# Side-chain changes in a minibinder for a PKD domain protein

The starting design is a 92-residue minibinder, modelled with two strands, a helix and nearby loops against a PKD domain-containing protein from a candidate division WOR-3 bacterium. Every statement about binding here rests on computed structures and outcomes, not on experiments.

Target: MNSQWRRVIYFLLLVVTVGCQNQPPSVPILWGPQRGRPNDTLVFSMISLDKEGDSIAYLIEINQESLFGWSQWFPPGIEVNQQLSFNDTGSYILRVKARDSQHESGWSDEYQVWIRLYLPSVPRKPSGPDSAVVGVPVTFYTSGLHPLDELVSFQFWWGDTTGDWSGFVMPGTVVRDSHTFNSAGTFEVRCRAKDKEGCVSGWSAPETIFIYNAQSH

Starting binder: MSEVEIKEVELSELLEKLKEEKPNKGAYIIFADDEVLIALVYEEDGKKYALIARLESRAEFIKYIRENYEGIKGAINLQDPDEIEEVLKKLR

Predicted complex (target, then binder):
């Protein structure tokens, strides 16, 4: 998803005021992704205001350490973006402050980011019939989520064979697959998910199906 | 902990309430997944209230900040949108 947010902010007139008040820029607002994988490029945004219309530079800290020093100068009141990448899993706390030529603002509120080896969630236990006759196709259903809201594909294990991976669907979409059992017996049906990065969930809890010959009943 | 009466309103209604003089009034920006919310927390007759307005676009968000910055008491990134009530109970 997508940040669909791109805006052009116009400030057509700069009024040069006598700097006798000497006000710092406003404490910035900082925001961006809340989650990511190690080494993903994540884009964070910030904005600060200056009543005098002075240019603003930003200083970003991650876990109280600065990576870049002060940024270049920007007009006040526009959204500024910073790309960050985190090599290791963990929880990172971002904060930013702003300055003009004379004064620094205070720090923004802390913005927490979780970097993990996110996998698709384990899918729901398959849903389908309790029993069926040998040679008759049966249909089972499942669904599942993703912590990063990424598309997911599902694969059933039928107890005797592995099914094909489904097409990729939005998290929460119910998918189905069908299988024909060629032997009588009790089978445990399970499913798992993968994302487009190739990360695979564990297998779901099993759903048992009893397969019988029509004449043995 | 403390009870809070929460009501979702249009941004215009929240902004009108923001201009009213209320004890313990504070406006917060809440980031929850893809959404940006404004929460106005205030007390009236010993009860705590929260008005929530959804910001529909990035332009609306930036405009809100530029026009209302002095009333913003904080910005919170909420990891689970279902926790919003618990967070609002703690805000002042």
């Amino acid at each position: 998803m997508n940040s669909q947010w791109r805006r052009v902010i116009y400030f057509l007139l700069l009024v040069v005021t006598v700097g006798c008040q000497n006000q710092p820029p406003s404490v910035p607002i900082l925001w961006g992704p809340q989650r990511g994988r190690p080494n993903d490029t994540l884009v964070f945004s910030m904005i600060s205001l200056d009543k005098e219309g002075d240019s603003i530079a930003y200083l970003i800290e991650i876990n109280q350490e600065s990576l870049f020093g002060w940024s270049q100068w920007f007009p006040p009141g526009i959204e500024v973006n910073q790309q960050l990448s985190f090599n290791d899993t963990g929880s990172y706390i971002l904060r930013v402050k702003a300055r003009d030529s004379q004064h620094e603002s205070g720090w923004s509120d802390e913005y927490q980011v979780w970097i993990r080896l996110y996998l698709p969630s384990v899918p729901r236990k398959p849903s389908g019939p309790d029993s069926a006759v040998v040679g008759v196709p049966v249909t089972f259903y499942t669904s599942g989520l993703h912590p990063l809201d990424e598309l997911v594909s599902f694969q059933f294990w039928w107890g005797d064979t592995t099914g094909d991976w489904s097409g990729f669907v939005m998290p929460g979409t119910v998918v189905r697959d069908s299988h024909t059992f060629n032997s009588a017996g009790t089978f445990e049906v399970r499913c798992r998910a993968k994302d487009k990065e190739g990360c695979v969930s564990g297998w779901s809890a099993p759903e048992t199906i009893f397969i019988y010959n029509a004449q043995s009943h | 902990m403390s009870e809070v009466e929460i009501k979702e309103v249009e941004l215009s209604e929240l902004l009108e309430k923001l201009k009213e003089e209320k004890p313990n009034k504070g406006a917060y920006i809440i980031f929850a997944d893809d959404e940006v919310l404004i929460a106005l927390v205030y007390e009236e007759d010993g009860k705590k209230y929260a008005l929530i307005a959804r910001l529909e676009s990035r332009a609306e968000f930036i405009k809100y900040i530029r026009e209302n910055y002095e009333g913003i008491k904080g910005a919170i990134n909420l990891q689970d949108p279902d926790e919003i009530e618990e967070v609002l109970k703690k805000l002042r």

The binder's second strand places Ile29 against target Ile29, and Phe31 against target Trp31 and Tyr111. Its second helix lays Phe61, Ile62 and Ile65 over target Trp31 and Ile47, flanked by Arg58 and Arg66. Its fifth strand and adjoining loop hydrogen-bond to the target from Ala75 to Gln79.

Each mutant is compared with the parent sequence, meaning the best design so far. Residues belong to the binder unless marked as the target's.

## D34G

Does D34G raise predicted binding?

Result: It does. Asp34, in a loop, has no lasting contact with the target, whereas Gly34 makes a backbone hydrogen bond to target Gln34. Glycine allows backbone angles that other residues resist, which may let the loop settle closer. This mutant becomes the parent sequence.

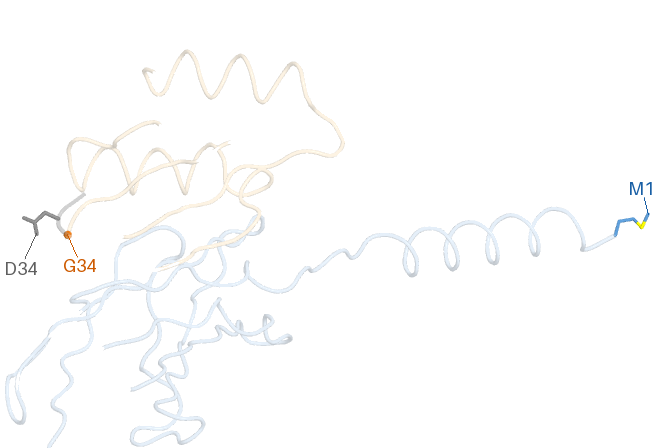
D34G with target Met1; close-ups show the old side chain in gray, the new in orange and target residues in blue. In every panel, a dashed line is a polar contact in that particular model; the text counts only contacts that most of the models share.

## Q79E

Suppose Q79E is introduced. What happens to predicted binding?

Result: It falls sharply. In the parent, loop residue Gln79 rests on target Trp114 and makes a backbone hydrogen bond to target Arg35. The mutant has no reliable placement. Glutamate is similar in shape, so its charge may be the difficulty beside the indole ring. Gln79 stays.

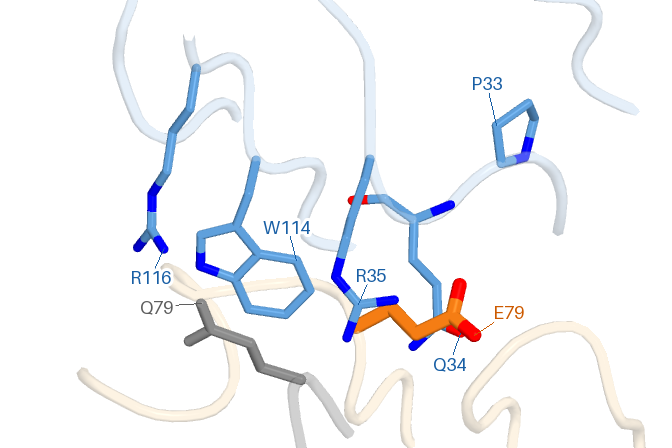
Q79E, overlaid on the parent pose, with target Gln34, Arg35 and Trp114.

## Y69K

Does Y69K make a better or a worse binder in the model?

Result: A much worse one, with no dependable binding position. Tyr69, in the loop after the second helix, lies against target Ser26 and Leu49 and hydrogen-bonds to the backbone of target Val27. Flexible, charged lysine probably cannot replace that broad ring. The change is dropped.

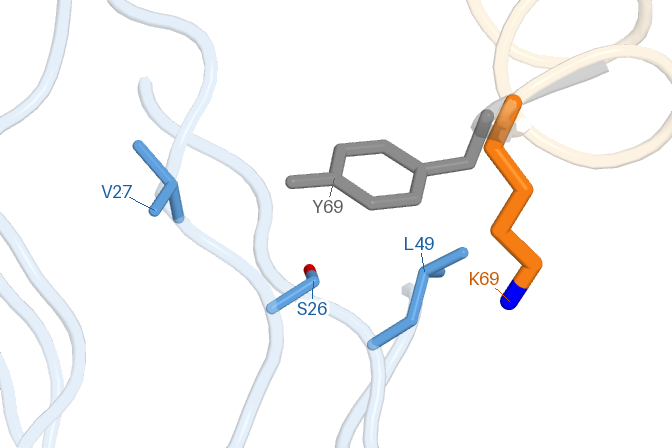
Y69K, overlaid on the parent pose, with target Ser26, Val27 and Leu49.

## E70D and I72V

How is the E70D/I72V mutant expected to bind compared with the parent sequence?

Result: More weakly. Both changes shorten loop side chains. Asp70 keeps the salt bridge that Glu70 makes with target Lys51, while Val72 loses Ile72's glancing contact with target Ile29. Either shortening could be responsible, and neither is kept.

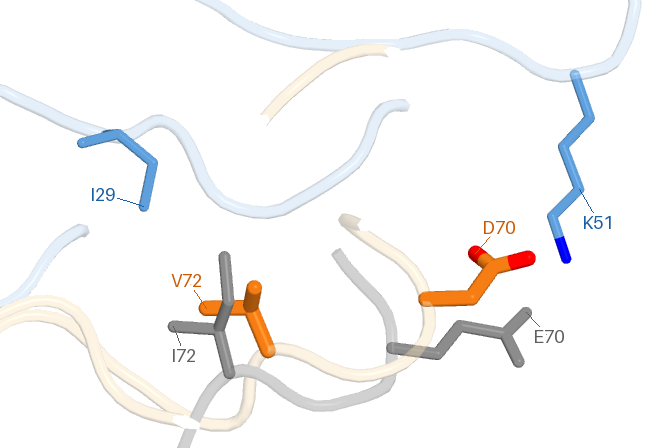
E70D and I72V with target Ile29 and Lys51.

## F31L and I72V

Is the F31L/I72V mutant predicted to bind more tightly or more loosely than the parent sequence?

Result: Far more loosely, and its placement is uncertain. In the parent, Phe31 meets the rings of target Trp31 and Tyr111, while Ile72 only grazes target Ile29. Losing the aromatic ring seems the larger disturbance, though this pair alone cannot establish that. Both are discarded.

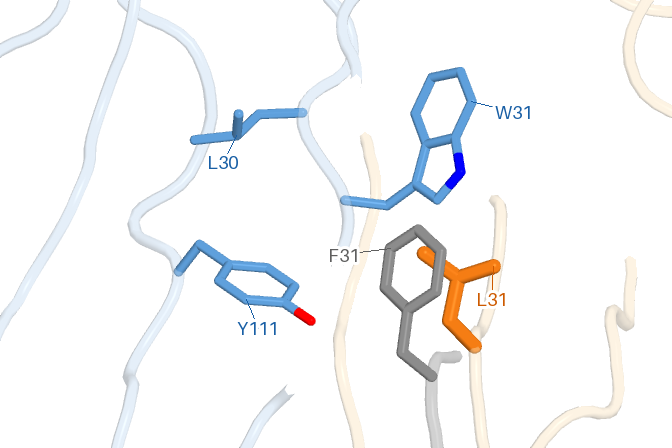
F31L with target Leu30, Trp31 and Tyr111.

## R66E and Y69M

Do R66E and Y69M together raise predicted binding?

Result: They don't; they lower it greatly, leaving no trustworthy pose. Helix residue Arg66 hydrogen-bonds to the backbone of target Gly77, and glutamate cannot act as a donor in its place. Methionine also lacks Tyr69's ring and hydroxyl. Either loss could matter, and the parent stands.

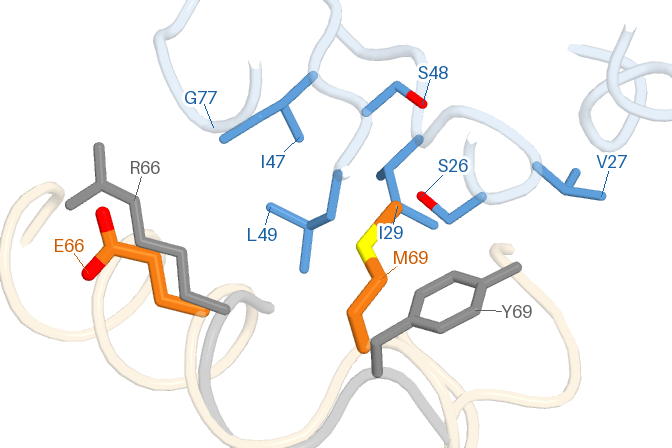
R66E and Y69M with target Ser26, Val27, Leu49 and Gly77.

## R58K and Y69E

What happens to modelled binding when R58K and Y69E are introduced?

Result: It drops steeply, and the binder cannot be placed with confidence. Helix residue Arg58 lies against target Glu79 and forms a salt bridge with it. Lysine keeps the charge but not the flat guanidinium group, while Glu69 puts a charge where a ring meets target Leu49. Their effects cannot be separated, and neither is retained.

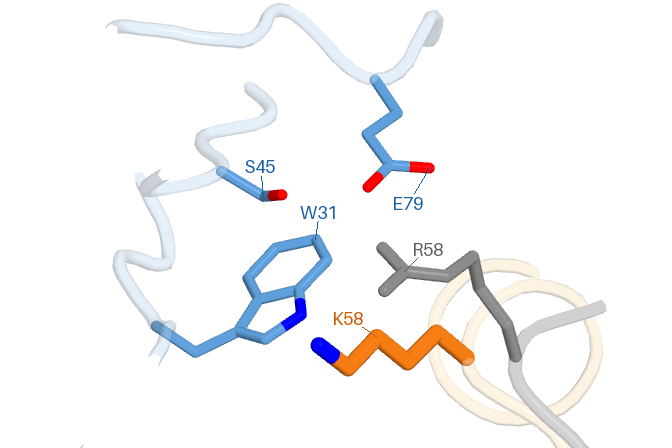
R58K, overlaid on the parent pose, with target Trp31, Ser45 and Glu79.

## A75H and Q79M

Do A75H and Q79M give a better or a worse predicted binder?

Result: A far worse one, without a convincing pose. Ala75 makes a backbone hydrogen bond to target Asp109, and bulky histidine may crowd that approach. Methionine removes Gln79's amide beside target Trp114. It is uncharged, so the objection to glutamate cannot apply. Both changes are set aside.

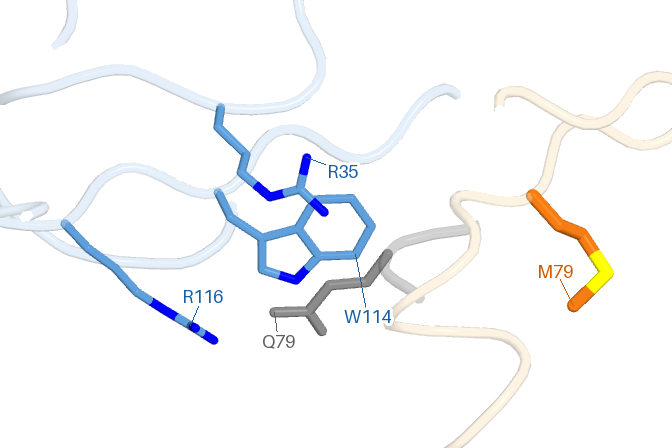
Q79M, overlaid on the parent pose, with target Arg35, Trp114 and Arg116.

## R58K and Y69K

How does predicted binding of the R58K/Y69K mutant compare with that of the parent sequence?

Result: It is much weaker, with no reliable placement. The change affects Arg58's pairing with target Glu79 and Tyr69's cover of target Ser26 and Leu49. Y69K is already this damaging alone, so little is learned about Lys58. The parent is unchanged.

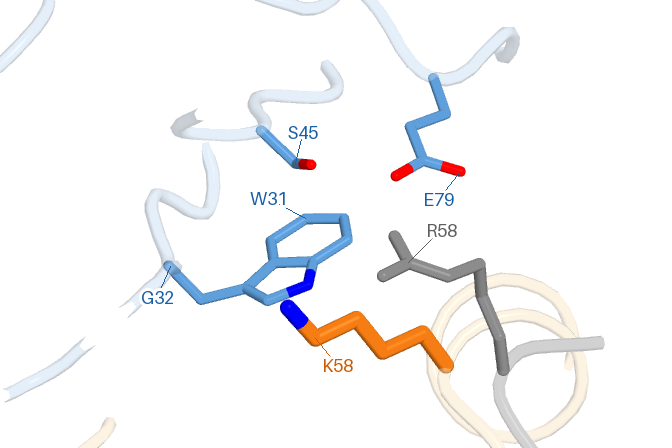
R58K, overlaid on the parent pose, with target Trp31, Ser45 and Glu79.

## F31L

With F31L alone, is binding expected to be tighter or looser?

Result: Much looser, and the pose is uncertain. This change therefore suffices for a loss like that seen with F31L/I72V. Leucine is hydrophobic, but probably fits target Trp31 and Tyr111 less well than a flat ring does. Phe31 stays.

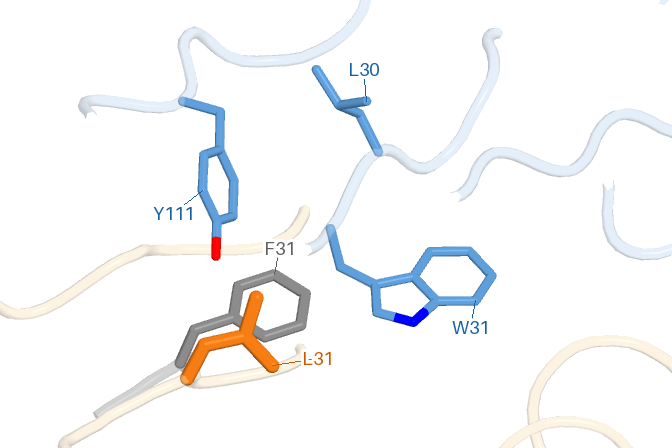
F31L with target Leu30, Trp31 and Tyr111.

## F31L and L78A

Does combining F31L with L78A raise predicted binding?

Result: It doesn't; it lowers it, though less than F31L alone. Leu31 still reaches target Trp31 and Tyr111, and Ala78 keeps Leu78's backbone hydrogen bond to target Gln34. Tyr69 gains a hydrogen bond to target Ser26 and contact with target Ile29.

However, packing is lost between Ile29 and target Ile29, Arg58 and target Glu79, and Ile62 and target Ile47. The contacts do not explain why Ala78 softens the loss. Neither change is kept.

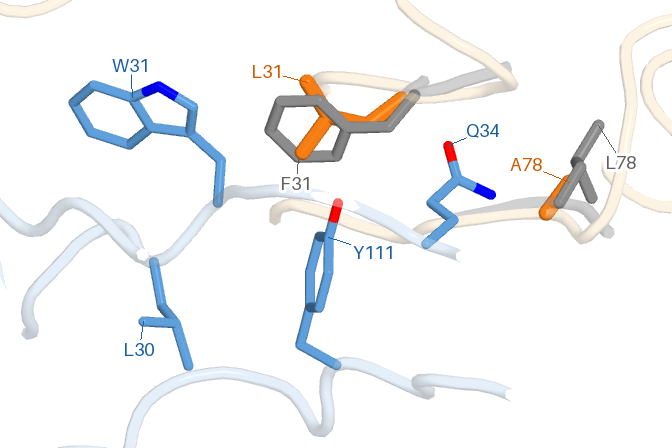
F31L and L78A with target Trp31, Gln34 and Tyr111.

## R58L and N77M

If R58L and N77M are introduced, what happens to computed binding?

Result: It decreases greatly, with no dependable pose. Leucine cannot form Arg58's salt bridge with target Glu79. Methionine replaces the amide of Asn77, which sits against target Tyr111 and hydrogen-bonds to the backbone of target Gln112. Either loss of polarity could be costly, and both are dropped.

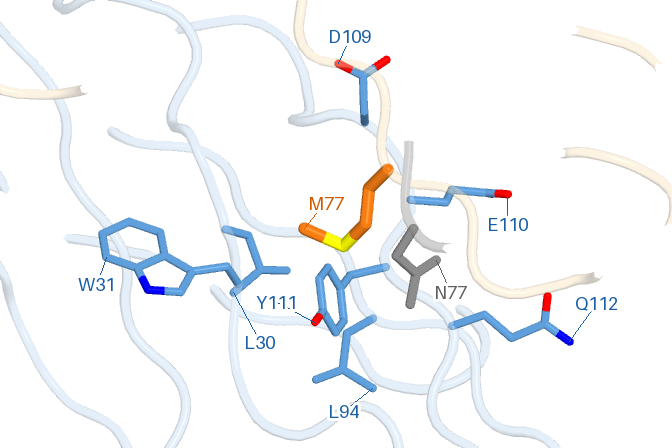
N77M, overlaid on the parent pose, with target Glu110, Tyr111 and Gln112.

## E10D and L78V

Do E10D and L78V make a better or a worse binder in the model?

Result: A better one. Loop position 10 has no lasting target contact with either residue. Val78 preserves the backbone hydrogen bond to target Gln34, and neighbouring Asn77 now also packs against target Gln112. Valine favors strand geometry and may steady this segment, although neither change is tested alone. Both join D34G in the parent sequence.

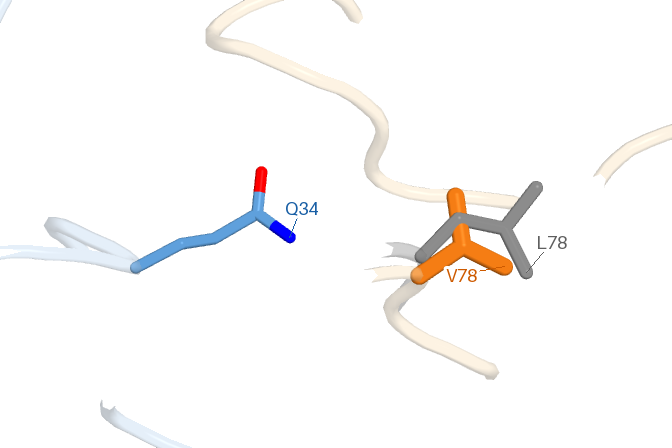
L78V with target Gln34.

## D33T and V78S

How is the D33T/V78S mutant predicted to bind relative to the parent sequence?

Result: Far more weakly. Loop residue Asp33 forms a salt bridge with target Arg35, and both Asp33 and Val78 make backbone hydrogen bonds to target Gln34. Thr33 and Ser78 merely brush that glutamine. Losing the charge, loosening the strand or both could explain this. Neither change is kept.

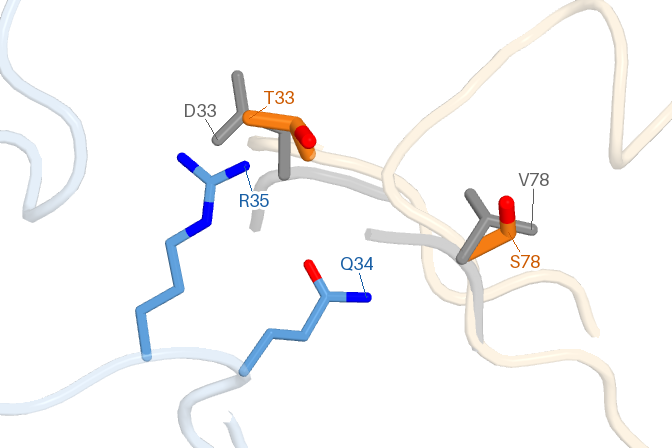
D33T and V78S with target Gln34 and Arg35.

## R66K and N77I

Is the R66K/N77I mutant expected to bind more tightly or more loosely than the parent sequence?

Result: Much more loosely. Lys66 only skims target Ile47, Leu49 and Gly77, losing arginine's hydrogen bond. Ile77 packs against target Gln34, Tyr111 and Gln112, but lacks asparagine's bond to the target backbone. The extra packing apparently cannot repay the lost hydrogen bonding, so the parent stands.

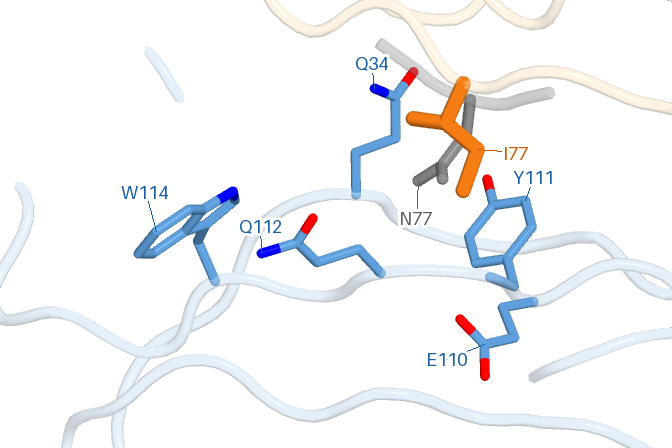
N77I with target Gln34, Tyr111, Gln112 and Trp114.

## F31L and F61L

Do F31L and F61L together raise predicted binding?

Result: They don't; they lower it sharply. Leu31 still touches target Trp31 and Tyr111, and Leu61 still touches target Trp31, but Ile29 loses contact with target Ile29. Smaller side chains may fill this patch less snugly. F31L is harmful alone in the earlier parent, so the share of F61L is unknown. Both phenylalanines stay.

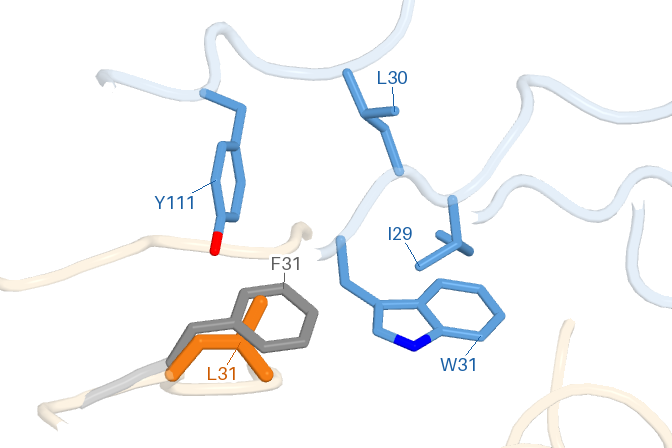
F31L with target Ile29, Trp31 and Tyr111.

## D33Y and F61Y

Suppose D33Y and F61Y are introduced. What happens to predicted binding?

Result: It falls a long way, and no pose is reliable. Tyr33 removes the charge that pairs with target Arg35, while Tyr61 adds a hydroxyl to the ring packed against target Trp31. Either could upset the fit, and both are discarded.

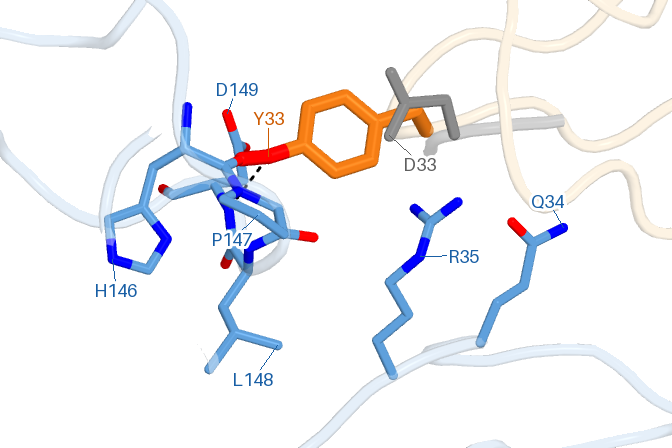
D33Y with target Gln34 and Arg35.

## R58D

Does R58D give a better or a worse predicted binder?

Result: A far worse one, with no confident placement. In this parent, Arg58 hydrogen-bonds to target Ser45 as well as packing and pairing with target Glu79. Aspartate is shorter and oppositely charged, so it probably replaces attraction with repulsion. Arg58 stays.

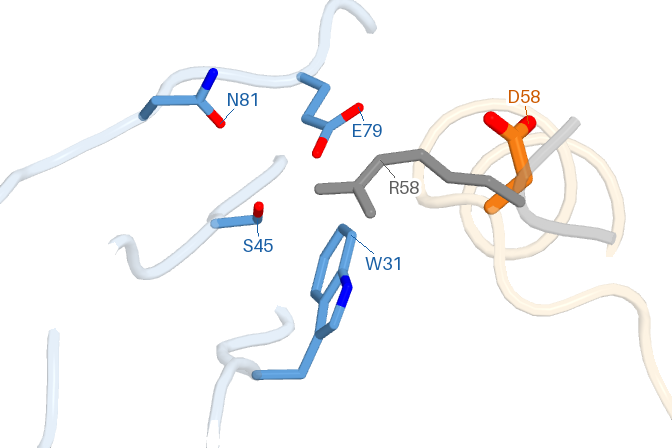
R58D, overlaid on the parent pose, with target Trp31, Ser45, Glu79 and Asn81.

## The final design

The best design carries E10D, D34G and L78V. It has a confidently modelled interface and is predicted to bind far better than the start.

Final binder: MSEVEIKEVDLSELLEKLKEEKPNKGAYIIFADGEVLIALVYEEDGKKYALIARLESRAEFIKYIRENYEGIKGAINVQDPDEIEEVLKKLR

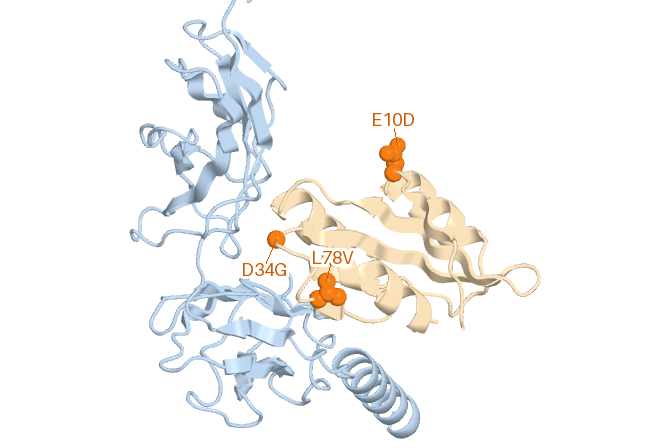
The final complex, with the target pale blue, the binder pale orange and side chains that differ from the start as orange spheres.

## What this target wants

The predictions favor a hydrophobic centre over target Ile29, Trp31, Ile47 and Tyr111, supplied by Ile29, Phe31, Phe61, Ile62 and Ile65. Aromatic side chains are favored at position 31 and at position 69, beside target Ser26 and Leu49. Leu31 and Lys69 each do poorly alone.

Around that centre, they favor Arg58 facing target Glu79, Gln79 against target Trp114, and no acid at either binder position. They also support keeping Asp33 for target Arg35, Arg66 and Asn77 for hydrogen bonds to the target backbone, and a small Ala75, although these are changed only in pairs.

Near target Gln34, the predictions favor glycine at position 34 and, with less certainty, valine at 78. Both predicted gains leave the main contacting side chains intact. Stripping away their rings, reversing their charges or replacing their polar groups with hydrophobic ones is best avoided.